The target is a putative domain HDIG-containing protein from Hathewaya, possibly a single domain of it.

Target sequence: MLSRIKQFFLGNFYTIKPFTKHDKMFIFKYLTKDEIYIFNTMKKYDRAHCLRVSKDLIKLIITDKSLGEQEILNIMKASLLHDVGKREGNFYIIDRVLMVLISERFKNKKYISKYKKLDIYMNHAEIGYKILKQSKLFSDKVLYMVKNHHNNKPCDDFQYIISLFQQCDDRN

Starting binder: MKLKDLSKSDQEYLERLRQVFLAQIRKNQQEYEQAKKNGKNLDNFFDDDDDDDDEDFMEYIAQEGEDYIDSELYEYYEILKKKQ

A model of the two together, with the target as the first chain:
């Protein structure tokens, strides 16, 4: 009991630390001012997560020289913004604990739609896609990757990149 | 930058990335400076603790930005070198 509570707070404590200047530089070289504004609409927990995923992802994709520099930028934008749909749920730390407990207990889709925060949590990829599409700032490739970042059977052109993204997402 | 241990293709690849990264940074700096010239109070680019304001971060970019990019590209150079 006590060690789980401590692990929970320690895990979430790292997500509230200020971004370092190196963290900000990482984001600054991939996102424009308007795109950073959208990034900032996420809670700090989600921003820190997306940043960790992105730092891992660039090290995997940099070895694939068939990816042009513009393609790398699109992939990194999608990675930095992949959880933007979670902003719709206004998830605090307590909500995330409740979402895990509720989702395990109520896997029925009818019951999930009754709880708005749980519905948003389970559908954040689609919600993020709509947010980014409405901004008119992002290419179709960025939009596809955000929409499909939990899809295990994307189209052939994206299968490799989404599998690498999912590896990075799973360990962060 | 010391890229000579890589193939010419890899050297050109890292140089193209460098130019893309620097261009993005310069664009963001220009947008900040334009807004500042217009006399507007700017929100910080990053919604964080606010210990560092945007002006401190822009000074960091002006002084350290190119070195940061080069250090990051050195990391990628090492990854590419190990793959050879």
């Amino acid at each position: 009991m006590l060690s789980r509570i401590k692990q929970f707070f320690l895990g979430n404590f790292y997500t509230i630390k200020p971004f370092t200047k190196h963290d900000k530089m990482f984001i600054f070289k991939y996102l424009t001012k308007d795109e950073i504004y959208i990034f900032n609409t996420m809670k700090k927990y989600d921003r820190a997560h997306c940043l960790r995923v992105s730092k891992d992802l660039i090290k995997l994709i940099i070895t694939d020289k068939s990816l042009g520099e513009q393609e790398i930028l699109n992939i990194m934008k999608a990675s930095l913004l992949h959880d933007v749909g979670k902003r719709e749920g206004n998830f605090y730390i307590i909500d995330r604990v409740l979402m895990v407990l509720i989702s395990e207990r109520f896997k029925n889709k009818k019951y999930i739609s009754k709880y708005k925060k749980l519905d948003i949590y389970m559908n954040h990829a689609e919600i993020g896609y709509k947010i980014l599409k409405q901004s008119k700032l992002f290419s179709d490739k960025v939009l596809y990757m955000v929409k499909n970042h939990h899809n295990n059977k994307p189209c052939d052109d994206f299968q490799y990149i989404i599998s690498l993204f999912q590896q990075c997402d799973d360990r962060n | 930058m010391k890229l000579k241990d890589l193939s010419k293709s890899d050297q050109e690849y890292l140089e193209r990335l460098r130019q893309v990264f620097l261009a993005q940074i310069r664009k963001n700096q220009q947008e900040y400076e334009q807004a500042k010239k217009n006399g507007k109070n700017l929100d910080n680019f990053f919604d964080d603790d606010d210990d560092d304001d945007d002006e401190d971060f822009m000074e960091y970019i002006a002084q350290e930005g190119e070195d940061y990019i080069d250090s990051e590209l050195y990391e990628y150079y090492e990854i590419l070198k190990k793959k050879q």

All structures and effects on binding here are a model's predictions, presumably reasonable but never measured.

## Candidate 1: positions 52 and 83

The binder receives Asp52Ser and Lys83Ala. Its loop residue Asp52 grazes target Lys21 and Lys24, while Lys83, in its second helix, rests against target Thr63. Predicted binding is about the same, so the starting design remains the current lead. Ser52 hydrogen-bonds to target Lys24 and Ala83 nearly lets go of Thr63, changes that may be minor or may cancel.

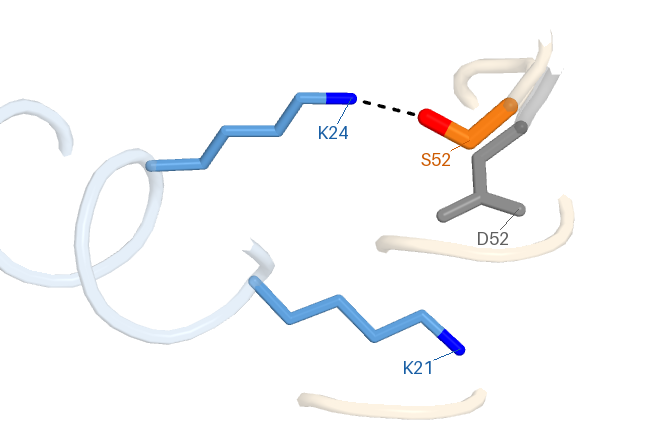
Asp52Ser near target Lys21 and Lys24, with the old side chain gray, the new one orange and target residues blue. Dashes in these pictures mark polar contacts in a single prediction; the text goes by what most predictions agree on, which may be fewer bonds.

## Candidate 2: positions 24 and 49

Gln24Pro replaces a residue of the binder's first helix that lies against target Lys29, and Asp49Ile a loop residue that skims target Ile16. The candidate draws level in silico and is not kept. Pro24 still meets Lys29, and Ile49 reaches target Arg47. Proline usually strains a helix, but any cost here seems small or offset.

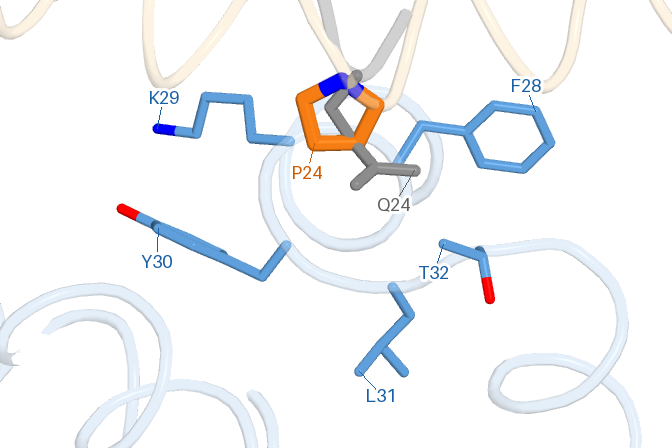
Gln24Pro beside target Phe28, Lys29 and Tyr30.

## Candidate 3: positions 13 and 57

This candidate combines Tyr13Glu and Phe57Tyr. Binder Tyr13 leans on target Ile62 and Lys65, and binder Phe57 covers target Lys24, Met25 and Phe28. It comes out far behind in the prediction and is discarded. The model cannot place it reliably, so there are no contacts to interpret. Added polarity at two partly hydrophobic sites is a possible cause.

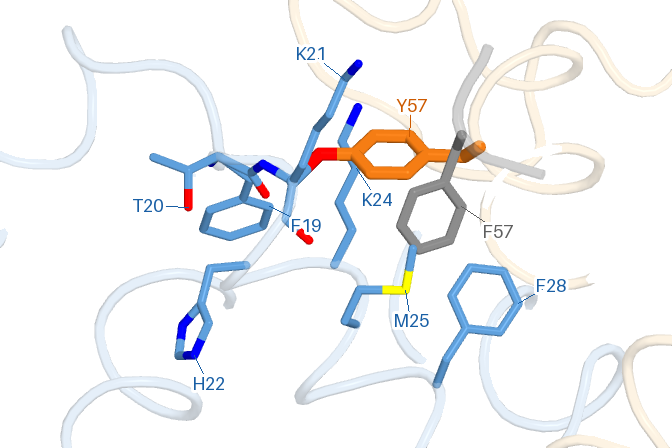
Phe57Tyr with target Lys24, Met25, Phe28 and their neighbors.

## Candidate 4: positions 48 and 68

Asp48Thr alters a binder loop residue in light contact with target Phe19 and Lys24. Tyr68Pro removes a second-helix ring that sits against target His22 and Met25. The pair is predicted to bind more weakly and is dropped. Thr48 finds no lasting partner, Pro68 retains only Met25, and binder Tyr60 loses its hydrogen bond to His22. Proline may both disturb the helix and leave this patch less covered.

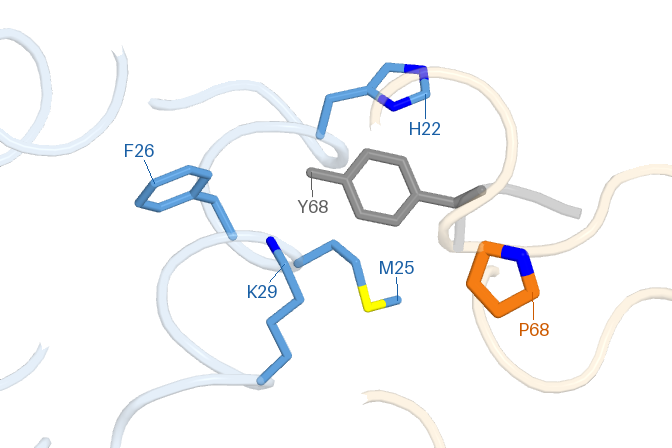
Tyr68Pro near target His22, Met25, Phe26 and Lys29.

## Candidate 5: positions 21 and 28

Phe21Leu and Asn28Tyr both fall in the binder's first helix. Phe21 contacts target Lys29 and Tyr30, while Asn28 touches target Phe28 and Thr32 and hydrogen-bonds to the backbone of target Phe28, Leu31 and Lys33. The candidate underperforms in silico, and the current lead stays. Leu21 preserves the old contacts, but Tyr28 only rests on target Phe28. The loss of the amide's backbone bonds is a likely reason.

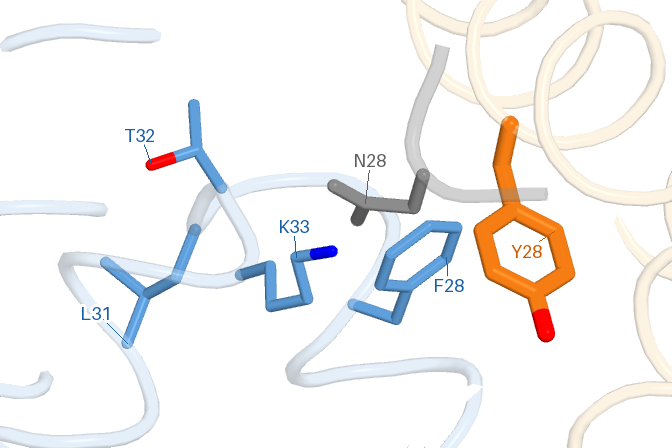
Asn28Tyr beside target Phe28, Leu31, Thr32 and Lys33.

## Candidate 6: positions 49 and 75

Asp49Leu changes the binder residue that skims target Ile16, and Glu75Asp shortens one that forms a salt bridge with target Lys59. The prediction hardly moves, and neither is kept. Leu49 only brushes target Pro18, and Asp75 no longer holds Lys59, which suggests that this salt bridge is dispensable.

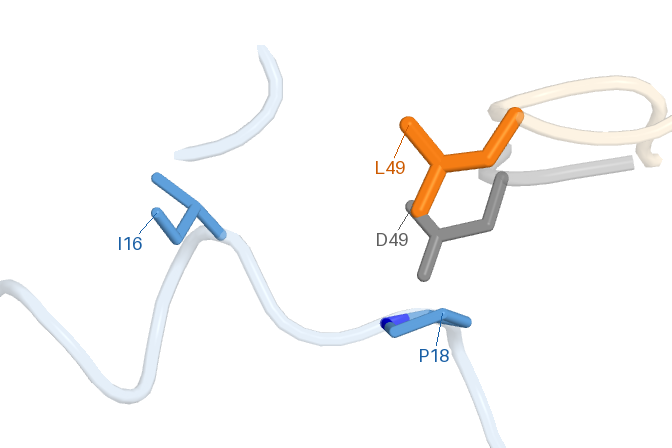
Asp49Leu near target Ile16 and Pro18.

## Candidate 7: positions 76 and 80

Tyr76Leu and Leu80Phe lie late in the binder's second helix. Tyr76 sits against target Ile58 and Ile62, and Leu80 just reaches target Ile62 and Thr63. This candidate comes out behind in the prediction and is set aside. Phe80 makes fuller contact with both partners, but Leu76 loses Ile58, and binder Tyr13 slips off Ile62. The hydrophobic patch may be better covered with the ring at position 76.

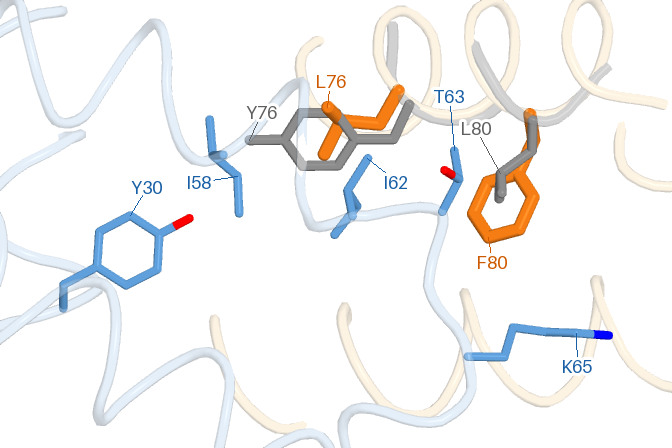
Tyr76Leu and Leu80Phe around target Ile58, Ile62 and Thr63.

## Candidate 8: positions 47 and 60

The substitutions are Asp47Ala and Tyr60Ile. Binder Asp47 touches target Asn40 and bonds through its backbone to target Arg47. Binder Tyr60 lies along target Lys21 and Met25 and hydrogen-bonds to His22. Predicted binding is essentially unchanged, as is the current lead. Ala47 keeps only Asn40 and Ile60 makes just glancing contact, though new bonds elsewhere, such as binder Ser9 to target Lys65, may compensate.

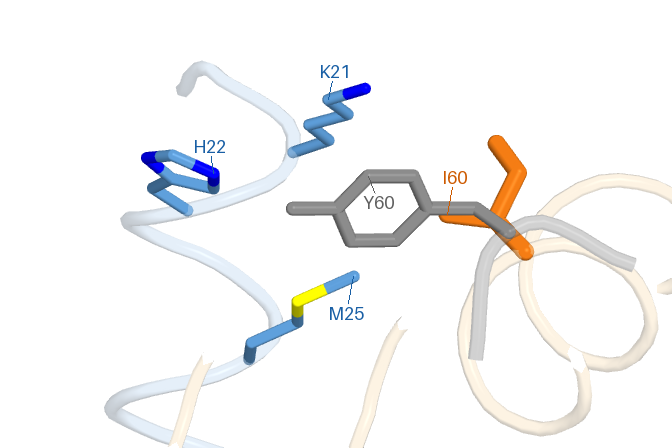
Tyr60Ile near target Lys21, His22 and Met25.

## Candidate 9: positions 47 and 65

Asp47Asn neutralizes the binder residue facing target Asn40 and Arg47, and Gly65Ser adds a side chain where the binder's second helix grazes target Met25. The result is a tie in silico, and the candidate is not kept. Asn47 adds a hydrogen bond to the Asn40 backbone, and Ser65 settles against Met25. The contacts do not explain why no benefit follows.

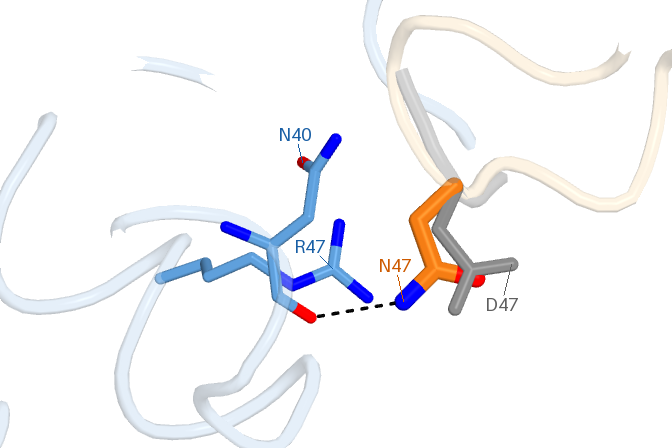
Asp47Asn with target Asn40 and Arg47.

## Candidate 10: positions 24 and 61

Gln24Glu and Ile61Glu put an acid in each binder helix. Gln24 contacts target Lys29, and Ile61 nestles against target Met25 and Phe28. The candidate is predicted to bind far more weakly and is discarded. No dependable binding arrangement emerges. Burying a charge against methionine and phenylalanine is costly, making Glu61 the likelier cause, although it is not tested alone.

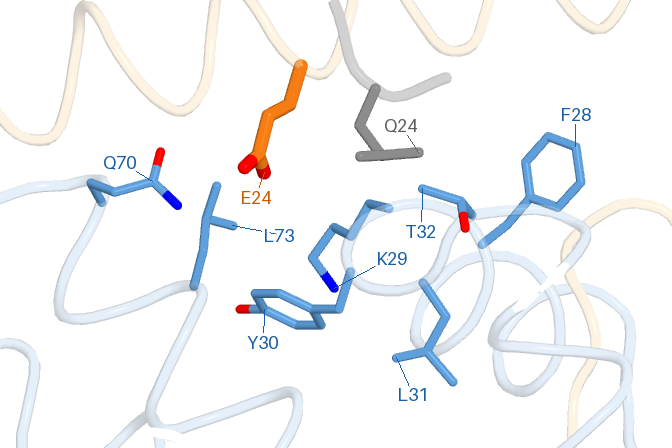
Gln24Glu, laid onto the earlier design's pose, near target Phe28, Lys29 and Tyr30.

## Candidate 11: positions 45 and 52

Phe45Trp and Asp52Ser are both in the binder's loop. Phe45 touches target Phe28 and Lys33 and makes a backbone hydrogen bond to Asn40, while Asp52 grazes target Lys21 and Lys24. The candidate outperforms the starting design in silico and becomes the current lead, carrying both forward. Trp45 keeps the old contacts and adds target Ile36, and Ser52 again bonds to Lys24. The larger ring plausibly covers more hydrophobic surface, but the serine may also contribute.

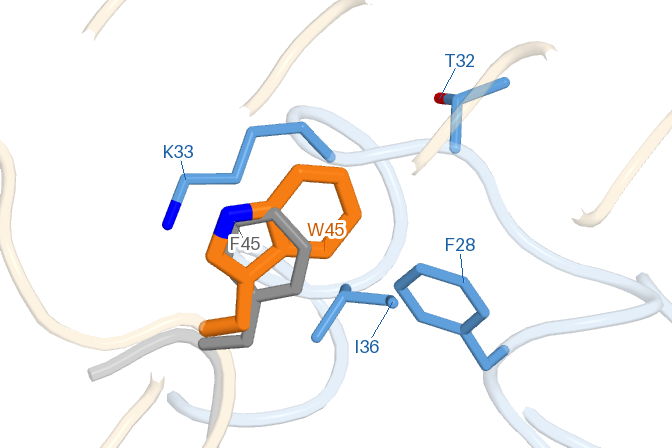
Phe45Trp beside target Phe28, Thr32, Lys33 and Ile36.

## Candidate 12: positions 28 and 68

Asn28Met replaces the binder amide that now bonds to the backbone of target Phe28 and Leu31. Tyr68Val shrinks the side chain against target His22 and Met25. Weaker binding is predicted, so the current lead stands. Val68 keeps both partners, and Met28 touches target Phe28 and Thr32 without hydrogen bonding. As with Tyr28, the missing amide may matter, even though binder Gln24 takes over its backbone partners.

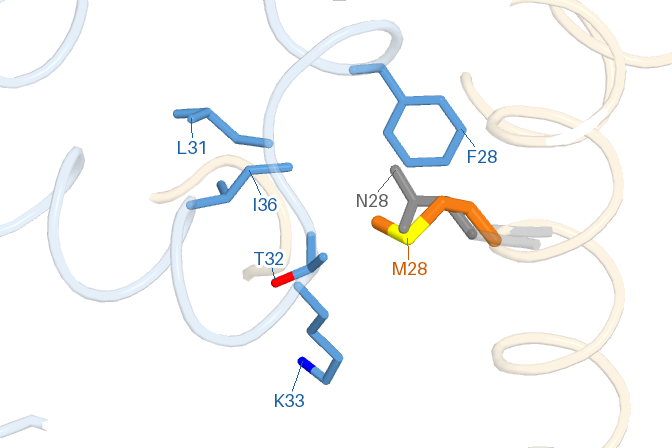
Asn28Met among target Phe28, Leu31, Thr32, Lys33 and Ile36.

## Candidate 13: positions 10 and 47

Asp10Glu lengthens the binder's salt-bridge partner for target Lys65, and Asp47Ile changes the loop residue against target Asn40. The prediction puts the candidate on a par with the current lead, which stays. Glu10 preserves the bridge, and Ile47 touches target Asn40 and Arg47. With alanine and asparagine also tolerated, position 47 appears undemanding.

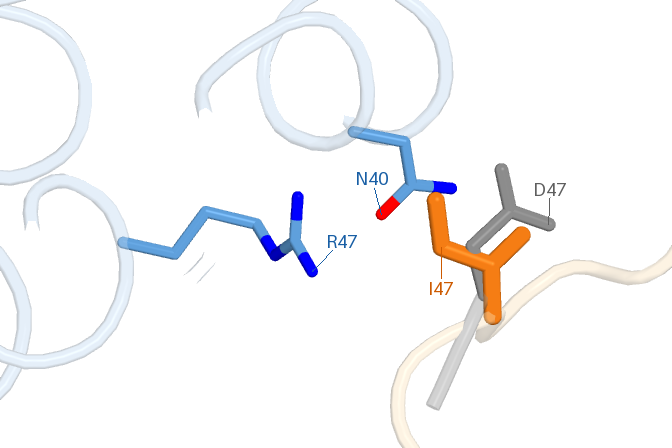
Asp47Ile with target Asn40 and Arg47.

## Candidate 14: positions 57 and 61

Phe57Tyr and Ile61Thr add hydroxyls to the binder's second helix. Both original residues contact target Met25 and Phe28, and Phe57 also meets Lys24. The candidate falls behind in the prediction and is dropped. Tyr57 shifts to target Thr20, Lys21 and Lys24, Thr61 has no consistent contact, and binder Ile25 loses target Phe28 and Lys29. The polar groups probably fit poorly on this hydrophobic surface.

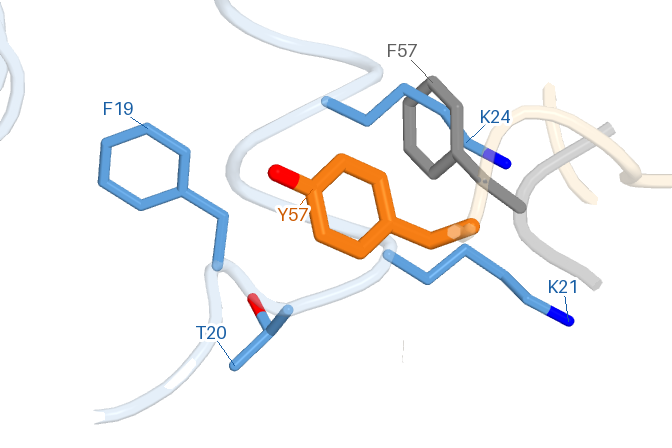
Phe57Tyr, with the old binder laid onto the new pose, near target Phe19, Thr20, Lys21 and Lys24.

## Candidate 15: positions 13 and 61

Tyr13Lys replaces the binder ring against target Ile62 and Lys65, and Ile61Val trims the side chain on target Met25 and Phe28. This candidate is predicted to bind more tightly and becomes the current lead, with both substitutions. Lys13 hydrogen-bonds to the backbone of target Ile62, Asp64 and Leu67, where a helix gives way to a loop. Exposed carbonyls there should suit an amine and disfavor the glutamate tried earlier. Val61, similar in size to threonine but nonpolar, keeps both partners. Their separate contributions are unknown.

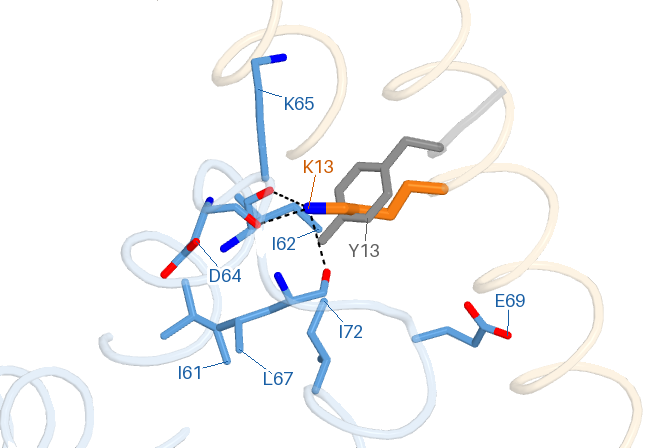
Tyr13Lys with target Ile62, Asp64, Leu67 and nearby residues.

## Candidate 16: positions 48 and 72

Asp48Val and Glu72Pro each remove an acid from the binder. Loop residue Asp48 now forms a salt bridge with target Lys24, and Glu72, in the second helix, forms one with target Lys29. The candidate underperforms by a wide margin in silico and is discarded. Val48 only brushes target Asn40 and Arg47, and Pro72 scarcely reaches Lys29. The lost bridges and a proline-distorted helix could each contribute.

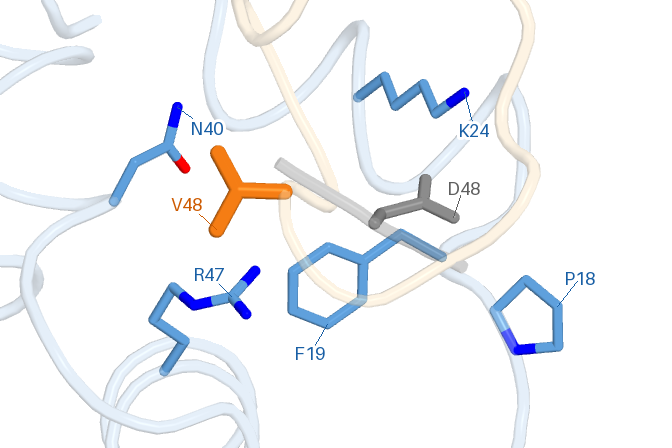
Asp48Val near target Pro18, Phe19, Lys24, Asn40 and Arg47.

## The best design

Candidate 15 is the best overall and is predicted to bind more tightly than the start, with a confidently modelled interface. It carries Tyr13Lys, Phe45Trp, Asp52Ser and Ile61Val.

Final binder: MKLKDLSKSDQEKLERLRQVFLAQIRKNQQEYEQAKKNGKNLDNWFDDDDDSDDEDFMEYVAQEGEDYIDSELYEYYEILKKKQ

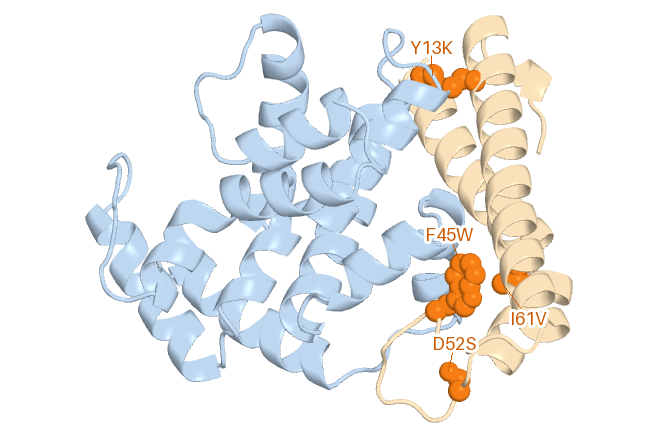
The whole final complex, with the target pale blue, the binder pale orange and side chains that differ from the start as orange spheres.

## What the predictions favor

Because substitutions come in pairs, preferences at single positions are inferences. The predictions favor hydrophobic cover around target Met25, Phe28 and Ile36, supplied by binder Ile25, Trp45, Phe46, Phe57 and a valine or isoleucine at 61. They also favor tyrosines at binder position 68, against target His22 and Met25, and at 76, against target Ile58 and Ile62.

The target's exposed backbone appears to want hydrogen-bonding side chains, namely binder Lys13 near target Ile62, Asp64 and Leu67, and binder Asn28 near target Phe28 and Leu31. Binder Asp48 and Glu72 look worth keeping opposite target Lys24 and Lys29, whereas binder positions 47, 49, 75 and 83 seem tolerant.

The predictions argue against polar or charged replacements at binder positions 57 and 61, an acid at 13, bulky replacements for Asn28, and proline in the second helix.